Swapping side chains on a nanobody against a DUF2203 protein

The target was a bacterial protein of the DUF2203 family, or possibly one domain of it. The site combined its N-terminus with nearby strands and loops, mixing hydrophobic side chains, exposed backbone and charged groups.

Target sequence: MKLFTVEEANRLLPKVRAIVEEIQRAHRQLRAFREEARRAAQKSEANGGIDGGALFAAALVGMSERILELETLGVQLKDCERGLVDFPHLRDGRVVLLCWHVGEGDQIEWWHEWDAGFAGRQRL

Starting nanobody (VHH): QVQLQESGGGLVQAGGSLRLSCAASGSIESITQVGWYRQAPGKQREFVAISIGGEAAEAGSVKGRFTISRDNAKNTVYLQMNSLEPEDTAVYYCNVYIKRQSYWGQGTQVTVSA

Backbone model:
Amino acid sequence: MKLFTVEEANRLLPKVRAIVEEIQRAHRQLRAFREEARRAAQKSEANGGIDGGALFAAALVGMSERILELETLGVQLKDCERGLVDFPHLRDGRVVLLCWHVGEGDQIEWWHEWDAGFAGRQRL
Amino acid sequence: QVQLQESGGGLVQAGGSLRLSCAASGSIESITQVGWYRQAPGKQREFVAISIGGEAAEAGSVKGRFTISRDNAKNTVYLQMNSLEPEDTAVYYCNVYIKRQSYWGQGTQVTVSA
Repeated sequence: MKLFTVEEANRLLPKVRAIVEEIQRAHRQLRAFREEARRAAQKSEANGGIDGGALFAAALVGMSERILELETLGVQLKDCERGLVDFPHLRDGRVVLLCWHVGEGDQIEWWHEWDAGFAGRQRL
Repeated sequence: QVQLQESGGGLVQAGGSLRLSCAASGSIESITQVGWYRQAPGKQREFVAISIGGEAAEAGSVKGRFTISRDNAKNTVYLQMNSLEPEDTAVYYCNVYIKRQSYWGQGTQVTVSA
């Protein structure tokens, strides 16, 4: 497990933002494909899974590759729809999580306890 | 409430090895943070190693030489210290962080002679 300083996490943030935005796009594509497949199946159409099959598989692979890229950086993806990530960080003699999502600015401003999640966030 | 008891400290020559043990009075869960810290004379207590959720991290100064592990069935935390150097001389403390509370052992002395 990699431990980040706030400075290290902030330096990595532009790369993390780009990866997370790609994950969000893939997630939206997968949702759209699943909804179209569901509507086609409700109409008893034989091609409900065929129209999106290759594109669906490509989106899954692409999303999986971006998630693996985050994992390799030591960054934890927590919500792919919201673009929420955590960075393991040593604070006051314990491991906590620096917390950031795509809708926030260019610097990390929040942290939470390992088991607290987004709702337990506290300002740095 | 958790009580911690360290053992396995002592005097060792440079290049030697020691294994520290920390017995906890109560179950340590996989999400419980368990760790080792040290304090040399005249210095602040510093991070050595930590384990949480099946993951581990070590301080840069001990990476590759020290390994934290735990046995949840025995409620015991270990620190394997290899290739010991005189700079590793300190009192070593076991730490458990659970339910927003920190628990510390009384420490065990490690002395590394040149």

All structures and binding outcomes here were computed predictions, with nothing measured. Residues are numbered sequentially along each chain, without an antibody scheme.

In the starting model, the binder's CDR2 lay against target Met1, Leu3, Val95 and Trp114, while CDR3 reached Arg94, Glu113 and Asp115. Binder Gln33 and Tyr37 hydrogen-bonded to the target backbone at Val95 and Gly93, respectively. A script chose the swaps, making each variant from the best design so far, which I call the parent sequence.

The first variant was A56L+R100E. Binder Ala56 in CDR2 had shared a backbone hydrogen bond with target Met1, while Arg100 in CDR3 had rested on target Glu113 and formed a salt bridge with Asp115. I'd call the pair a loser for predicted binding, and it was dropped. No reliable pose emerged. Placing a glutamate beside acidic residues probably caused repulsion, though the leucine may also have hurt.

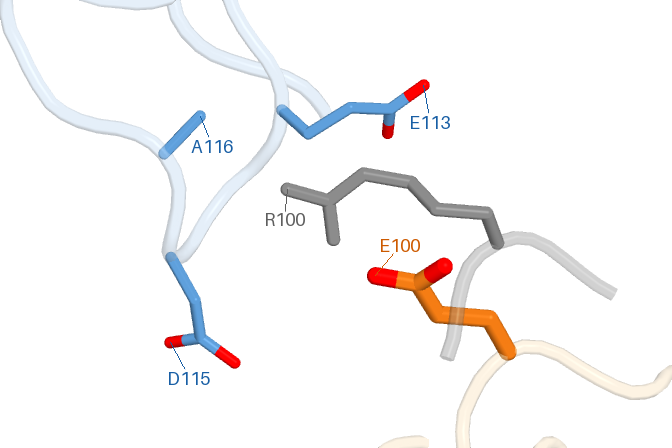
R100E beside target Glu113, Asp115 and Ala116, with the old side chain gray, the new one orange and target residues blue. In every panel, a dashed line is a polar contact in that particular model; the text counts only contacts that most of the models share.

N95L changed a CDR3 asparagine that only grazed target Gly93. Predicted binding remained comparable, so the parent sequence stayed. Leucine sat more fully against Gly93, but the extra contact apparently added little.

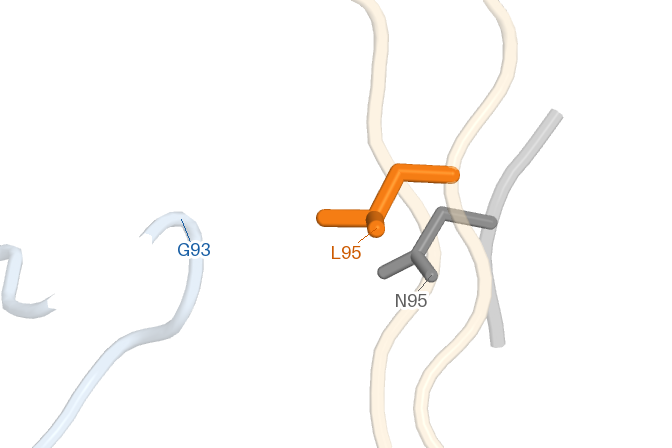
N95L next to target Gly93.

I52F+N95S changed that asparagine again, along with CDR2's Ile52, which had leaned on target Trp114. The result was a decrease in computed binding, and neither swap was kept. The nanobody could not be placed with confidence, leaving no contacts to explain the loss.

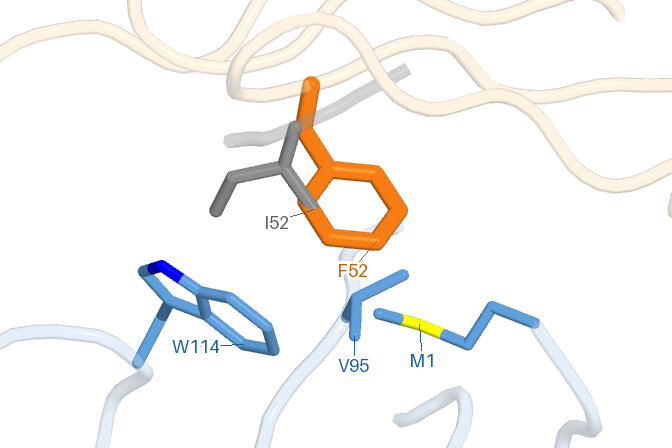
I52F among target Met1, Val95 and Trp114.

E55G+R100F replaced CDR2's Glu55, which lay against target Met1, and the arginine paired with target Asp115. This variant was predicted to bind less strongly than the parent sequence and was set aside. Its pose was uncertain. Phenylalanine cannot form a salt bridge and glycine can loosen a loop, so either could have been responsible.

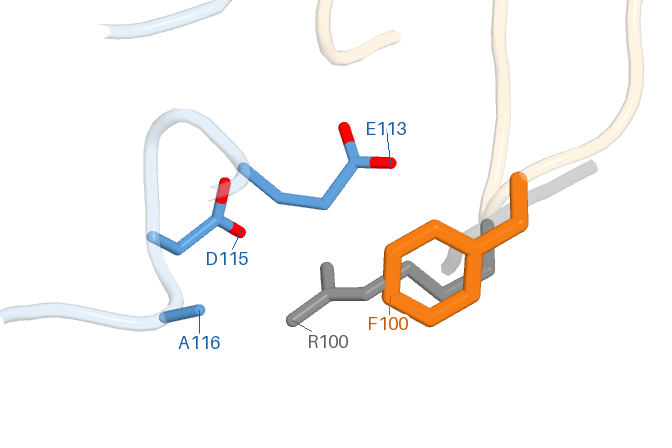
R100F near target Glu113, Asp115 and Ala116.

S102L altered a CDR3 serine that had no consistent contact with the target. I'd call it a big winner for predicted binding, and it entered the parent sequence. Leu102 settled against target Gly93, and binder Asn95 gained a hydrogen bond to that glycine's backbone. Having no side chain, glycine leaves its backbone accessible, and leucine probably had the reach to cover a surface that serine missed.

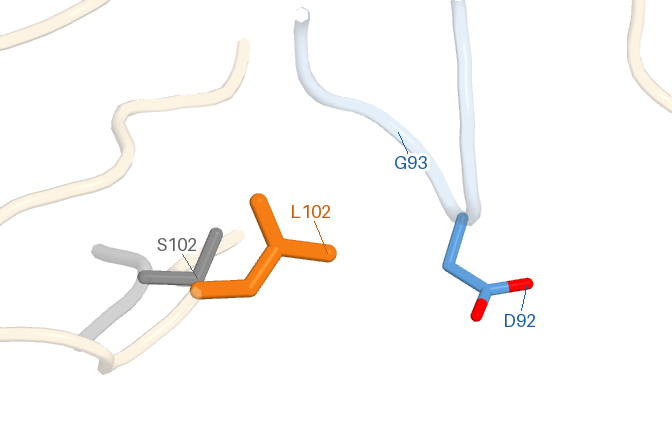
S102L beside target Asp92 and Gly93.

A56T+N95M changed two binder residues that hydrogen-bonded to the target backbone, Ala56 at Met1 and Asn95 at Gly93. Modelled binding improved, and both swaps were carried forward. Thr56 kept its bond, which ran through the main chain, while Met95 gave up the asparagine's bond and only brushed Gly93. These contacts did not explain the gain, and neither swap could be credited alone.

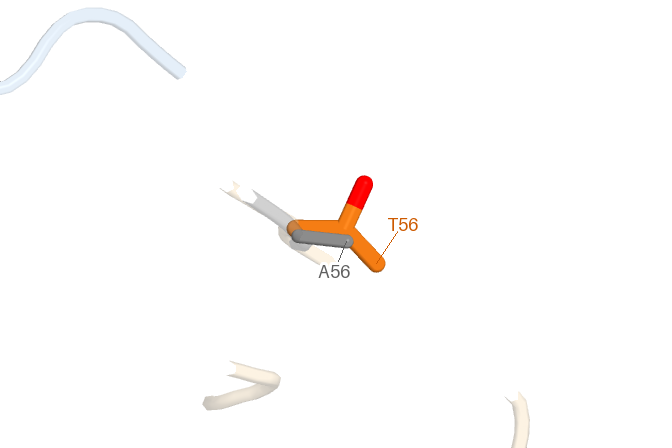
A56T, with no target residue close enough to be drawn.

E55D+Y97F shortened the binder's acidic side chain beside target Met1 and removed the hydroxyl from CDR3's Tyr97, which had touched and hydrogen-bonded to target Arg94 and Glu113. Computed binding showed a decrease, so the pair was discarded. Asp55 still met Met1, but Phe97 kept only its packing against Arg94. The missing hydroxyl seemed the likelier cause, although it was not tested alone.

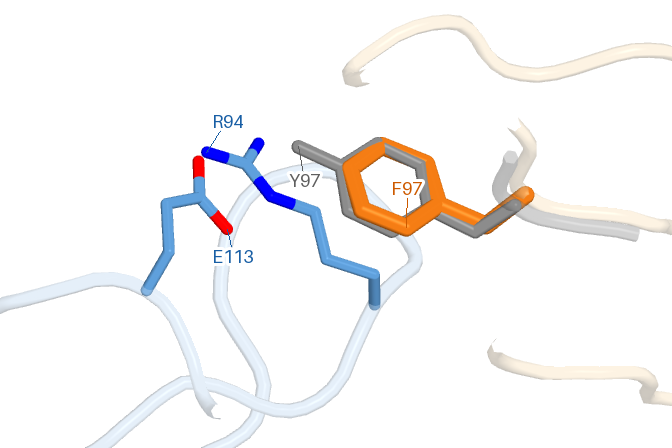
Y97F with target Arg94 and Glu113.

E55Q exchanged the binder glutamate lying against target Met1 for its neutral amide. The variant was predicted to bind more strongly than the parent sequence and replaced it. Gln55 made the same contact, so the benefit may have come from shedding a negative charge at a partly hydrophobic, rather acidic site while keeping the side chain's length.

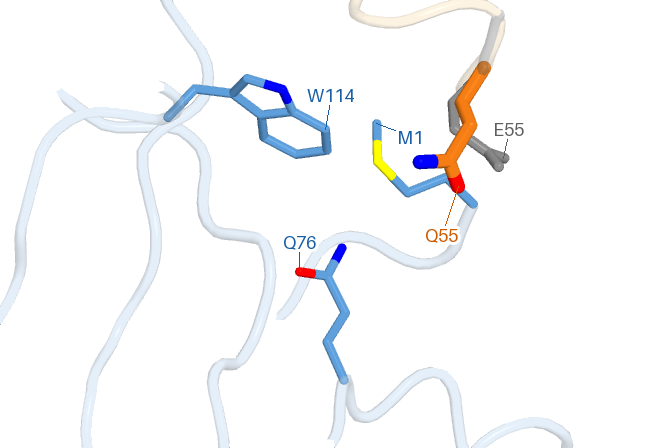
E55Q near target Met1, Gln76 and Trp114.

I50T+A57L changed two CDR2 residues: Ile50, which sat on target Val95, and Ala57, which by now touched both target Met1 and Leu3. I'd call this a heavy loser for predicted binding, and it went no further. Thr50 only skimmed Met1 and Val95. Leu57 kept the alanine's partners, but binder Gln55 and Thr56 lost their hold on Met1. Threonine may have left a hydrophobic gap, leucine may have levered its neighbours away, or both.

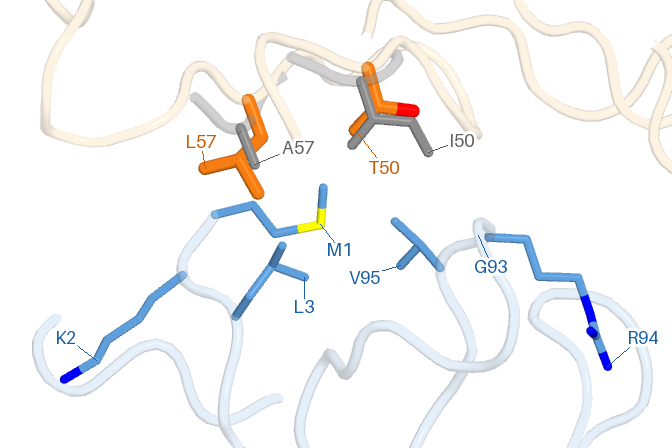
I50T+A57L with target Met1, Leu3, Arg94 and Val95.

R100H replaced the binder arginine that spanned target Glu113 and Asp115. Predicted binding deteriorated, and arginine stayed. His100 still lay against Glu113, but the salt bridge disappeared, as did binder Ala57's contact with target Met1. Histidine, being shorter and mostly uncharged, was probably a poorer partner for this acidic loop.

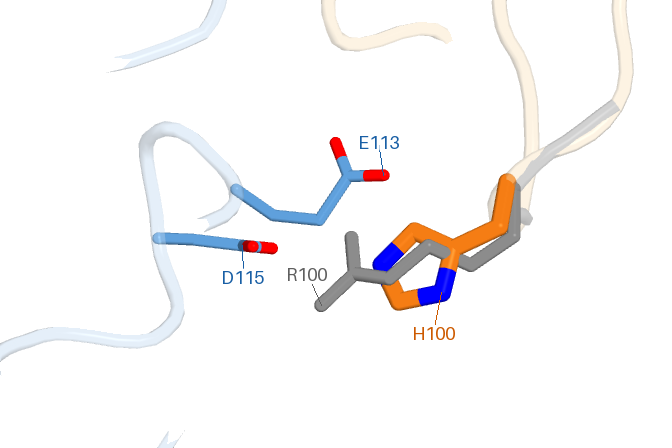
R100H beside target Glu113 and Asp115.

R100N put a small, neutral amide in place of the same salt-bridging arginine. The computed change in binding was a large decrease, and the swap was rejected. Asn100 hardly reached target Glu113 and made no bridge to Asp115, while binder Ala57 again slipped off target Met1. The comparison with histidine suggested that reach mattered as well as charge.

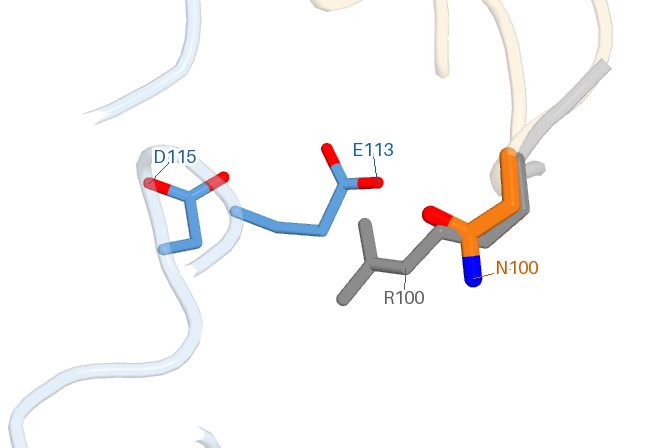
R100N beside target Glu113 and Asp115.

T32Q lengthened a CDR1 residue that had no lasting contact with the target. The variant was expected to bind about as strongly as the parent sequence, which was retained. Gln32 did form a hydrogen bond to target Asp115, but displacing water and ordering a flexible side chain may have cost as much as the bond returned.

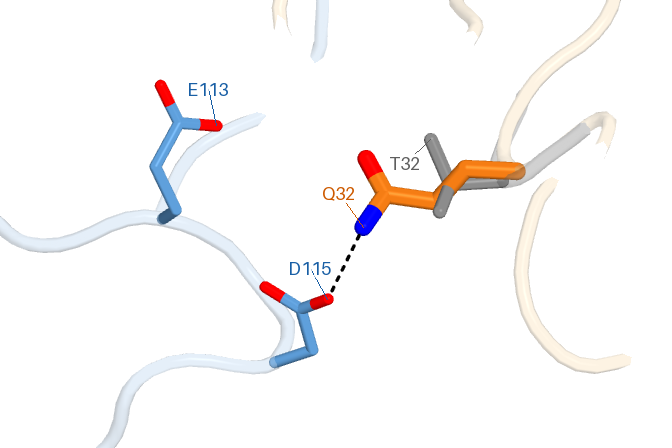
T32Q near target Glu113 and Asp115.

I52V+Q101V trimmed the binder isoleucine resting on target Trp114 and replaced a CDR3 glutamine with no regular target partner. I'd call the pair a winner for predicted binding, and both joined the parent sequence. Val52 touched target Val95 as well as Trp114, while Val101 stayed out of the interface. A snugger fit at position 52 was plausible, but so was an indirect effect of Val101 on the shape of CDR3.

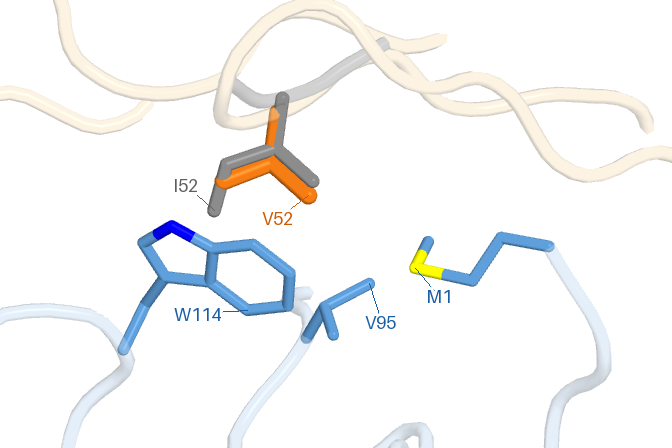
I52V among target Met1, Val95 and Trp114.

V52L+R100N enlarged the binder valine against target Val95 and Trp114 and again removed the arginine paired with target Asp115. Modelled binding deteriorated sharply, and neither swap survived. Leu52 kept both partners, Asn100 scarcely met target Glu113, and binder Ile50 lost a contact it had acquired with target Arg94. Since R100N alone had produced a large loss, this said little about leucine.

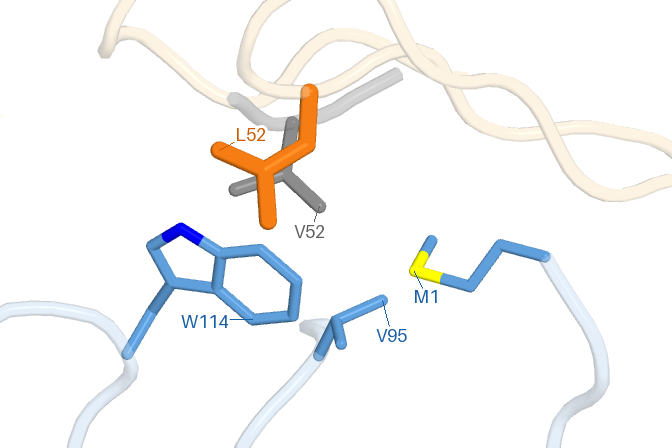
V52L among target Met1, Val95 and Trp114.

V52F, on its own, put an aromatic ring where the binder's valine met target Val95 and Trp114. Predicted binding registered a decrease, so valine remained. Phe52 kept those contacts and added target Met1, but binder Ala57 lost its own contact with Met1. The ring may have been too bulky for the rest of CDR2 to sit well.

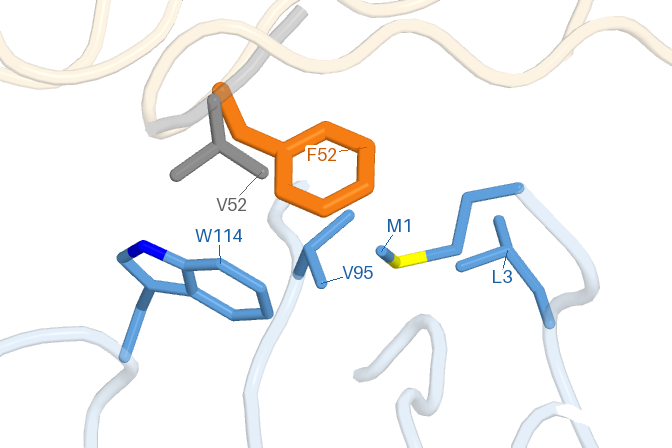
V52F with target Met1, Leu3, Val95 and Trp114.

Q33D+Y97W changed CDR1's Gln33, which lay against target Arg94 and Val95 and bonded to the latter's backbone, and the binder tyrosine bonded to target Arg94 and Glu113. The variant was predicted to bind far less strongly than the parent sequence and was dropped. The nanobody took a different pose, with Asp33 forming a salt bridge to target Arg34 and touching Phe56 and Leu60, and Trp97 lying on target Leu60 and Met63. Together the swaps probably undid the hydrogen bonding that favored the original site.

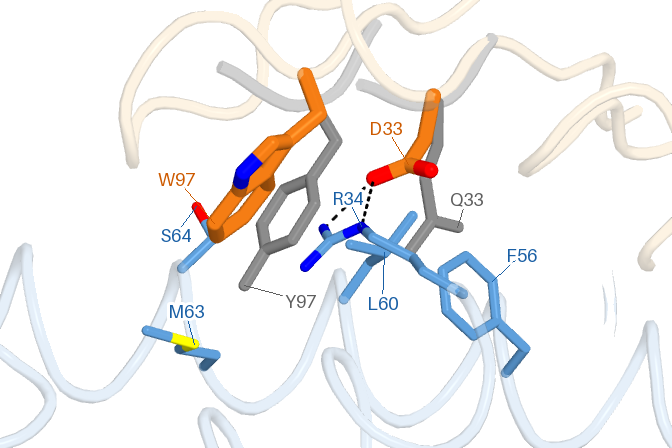
Q33D+Y97W, with the old binder laid onto the new pose, near target Arg34, Phe56, Leu60 and Met63.

L102W enlarged the CDR3 leucine covering target Gly93. I'd call it neutral for predicted binding, and leucine was kept. Trp102 lay against target Asp92 and Arg94 and hydrogen-bonded to the Asp92 backbone, while binder Ala57 lost touch with target Met1. The new contacts apparently just made up for the old ones.

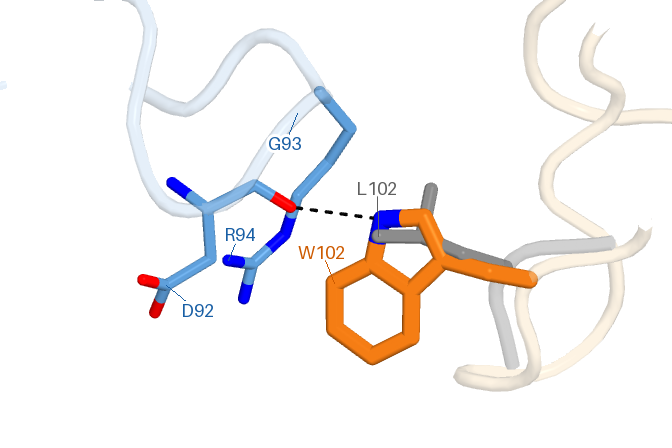
L102W beside target Asp92, Gly93 and Arg94.

Q33M+A57V replaced the binder glutamine bonded to the backbone of target Val95 and the alanine tucked against target Met1 and Leu3. Computed binding deteriorated greatly, leaving the parent sequence unchanged. There was no trustworthy pose to inspect. Methionine lacks glutamine's hydrogen-bonding amide and valine needs more room than alanine, so either might have unsettled the interface.

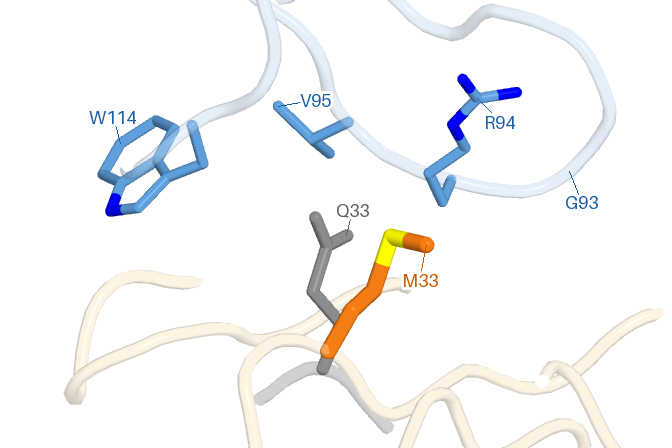
Q33M laid onto the earlier design's pose, with target Gly93, Arg94, Val95 and Trp114.

G53S added a side chain to a CDR2 glycine in glancing contact with target Trp114. The predicted change in binding was essentially none, and the swap was not adopted. Ser53 both touched and hydrogen-bonded to Trp114, a gain perhaps offset by the loss of glycine's backbone freedom. Binder Val52 also picked up a contact with target Met1.

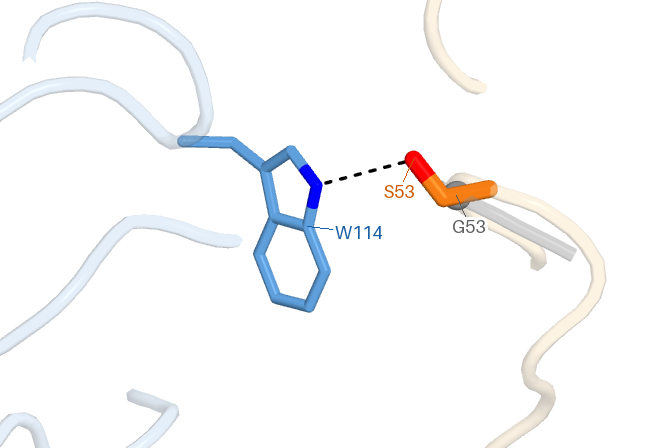
G53S next to target Trp114.

The best design overall was I52V+E55Q+A56T+N95M+Q101V+S102L. It had a confidently modelled interface and was predicted to bind far better than the starting nanobody.

Final sequence: QVQLQESGGGLVQAGGSLRLSCAASGSIESITQVGWYRQAPGKQREFVAISVGGQTAEAGSVKGRFTISRDNAKNTVYLQMNSLEPEDTAVYYCMVYIKRVLYWGQGTQVTVSA

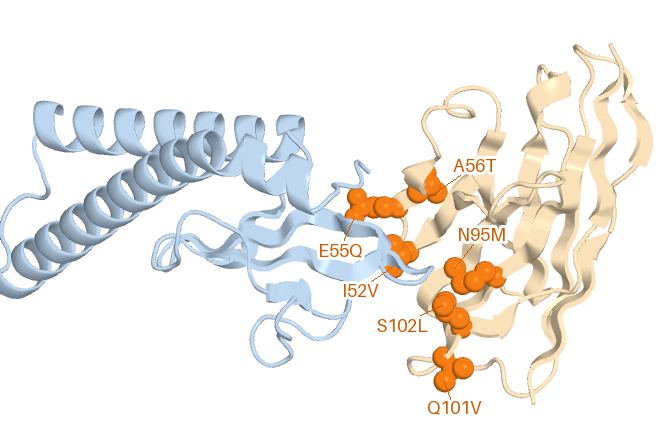
The final complex, with the target pale blue, the binder pale orange and side chains that differ from the start as orange spheres.

Against this target, the predictions favored a long, positive side chain at binder position 100, where arginine met target Glu113 and Asp115. They also favored keeping binder Gln33 on the target's Val95 backbone and Tyr97 on target Arg94 and Glu113, though these were only changed in pairs. Target Gly93 and its neighbours suited a large hydrophobic residue at binder position 102, where leucine gave the largest gain and tryptophan did about as well. Framework Tyr37, on target Gly93, and Phe47, on target Leu3 and Leu90, were never varied.

In CDR2, the predictions favored modest hydrophobic side chains: Ile50 and Val52 over target Val95 and its neighbours Arg94 and Trp114, and Ala57 against target Met1 and Leu3. Neutral Gln55 and the backbone of Thr56 completed the binder's hold on the target's N-terminus. The changes to avoid were removing Arg100, putting phenylalanine at 52 and, on the weaker evidence of paired swaps, enlarging Ala57 or making position 50 smaller and polar. Extra hydrogen bonds from binder positions 32 and 53 brought no predicted benefit.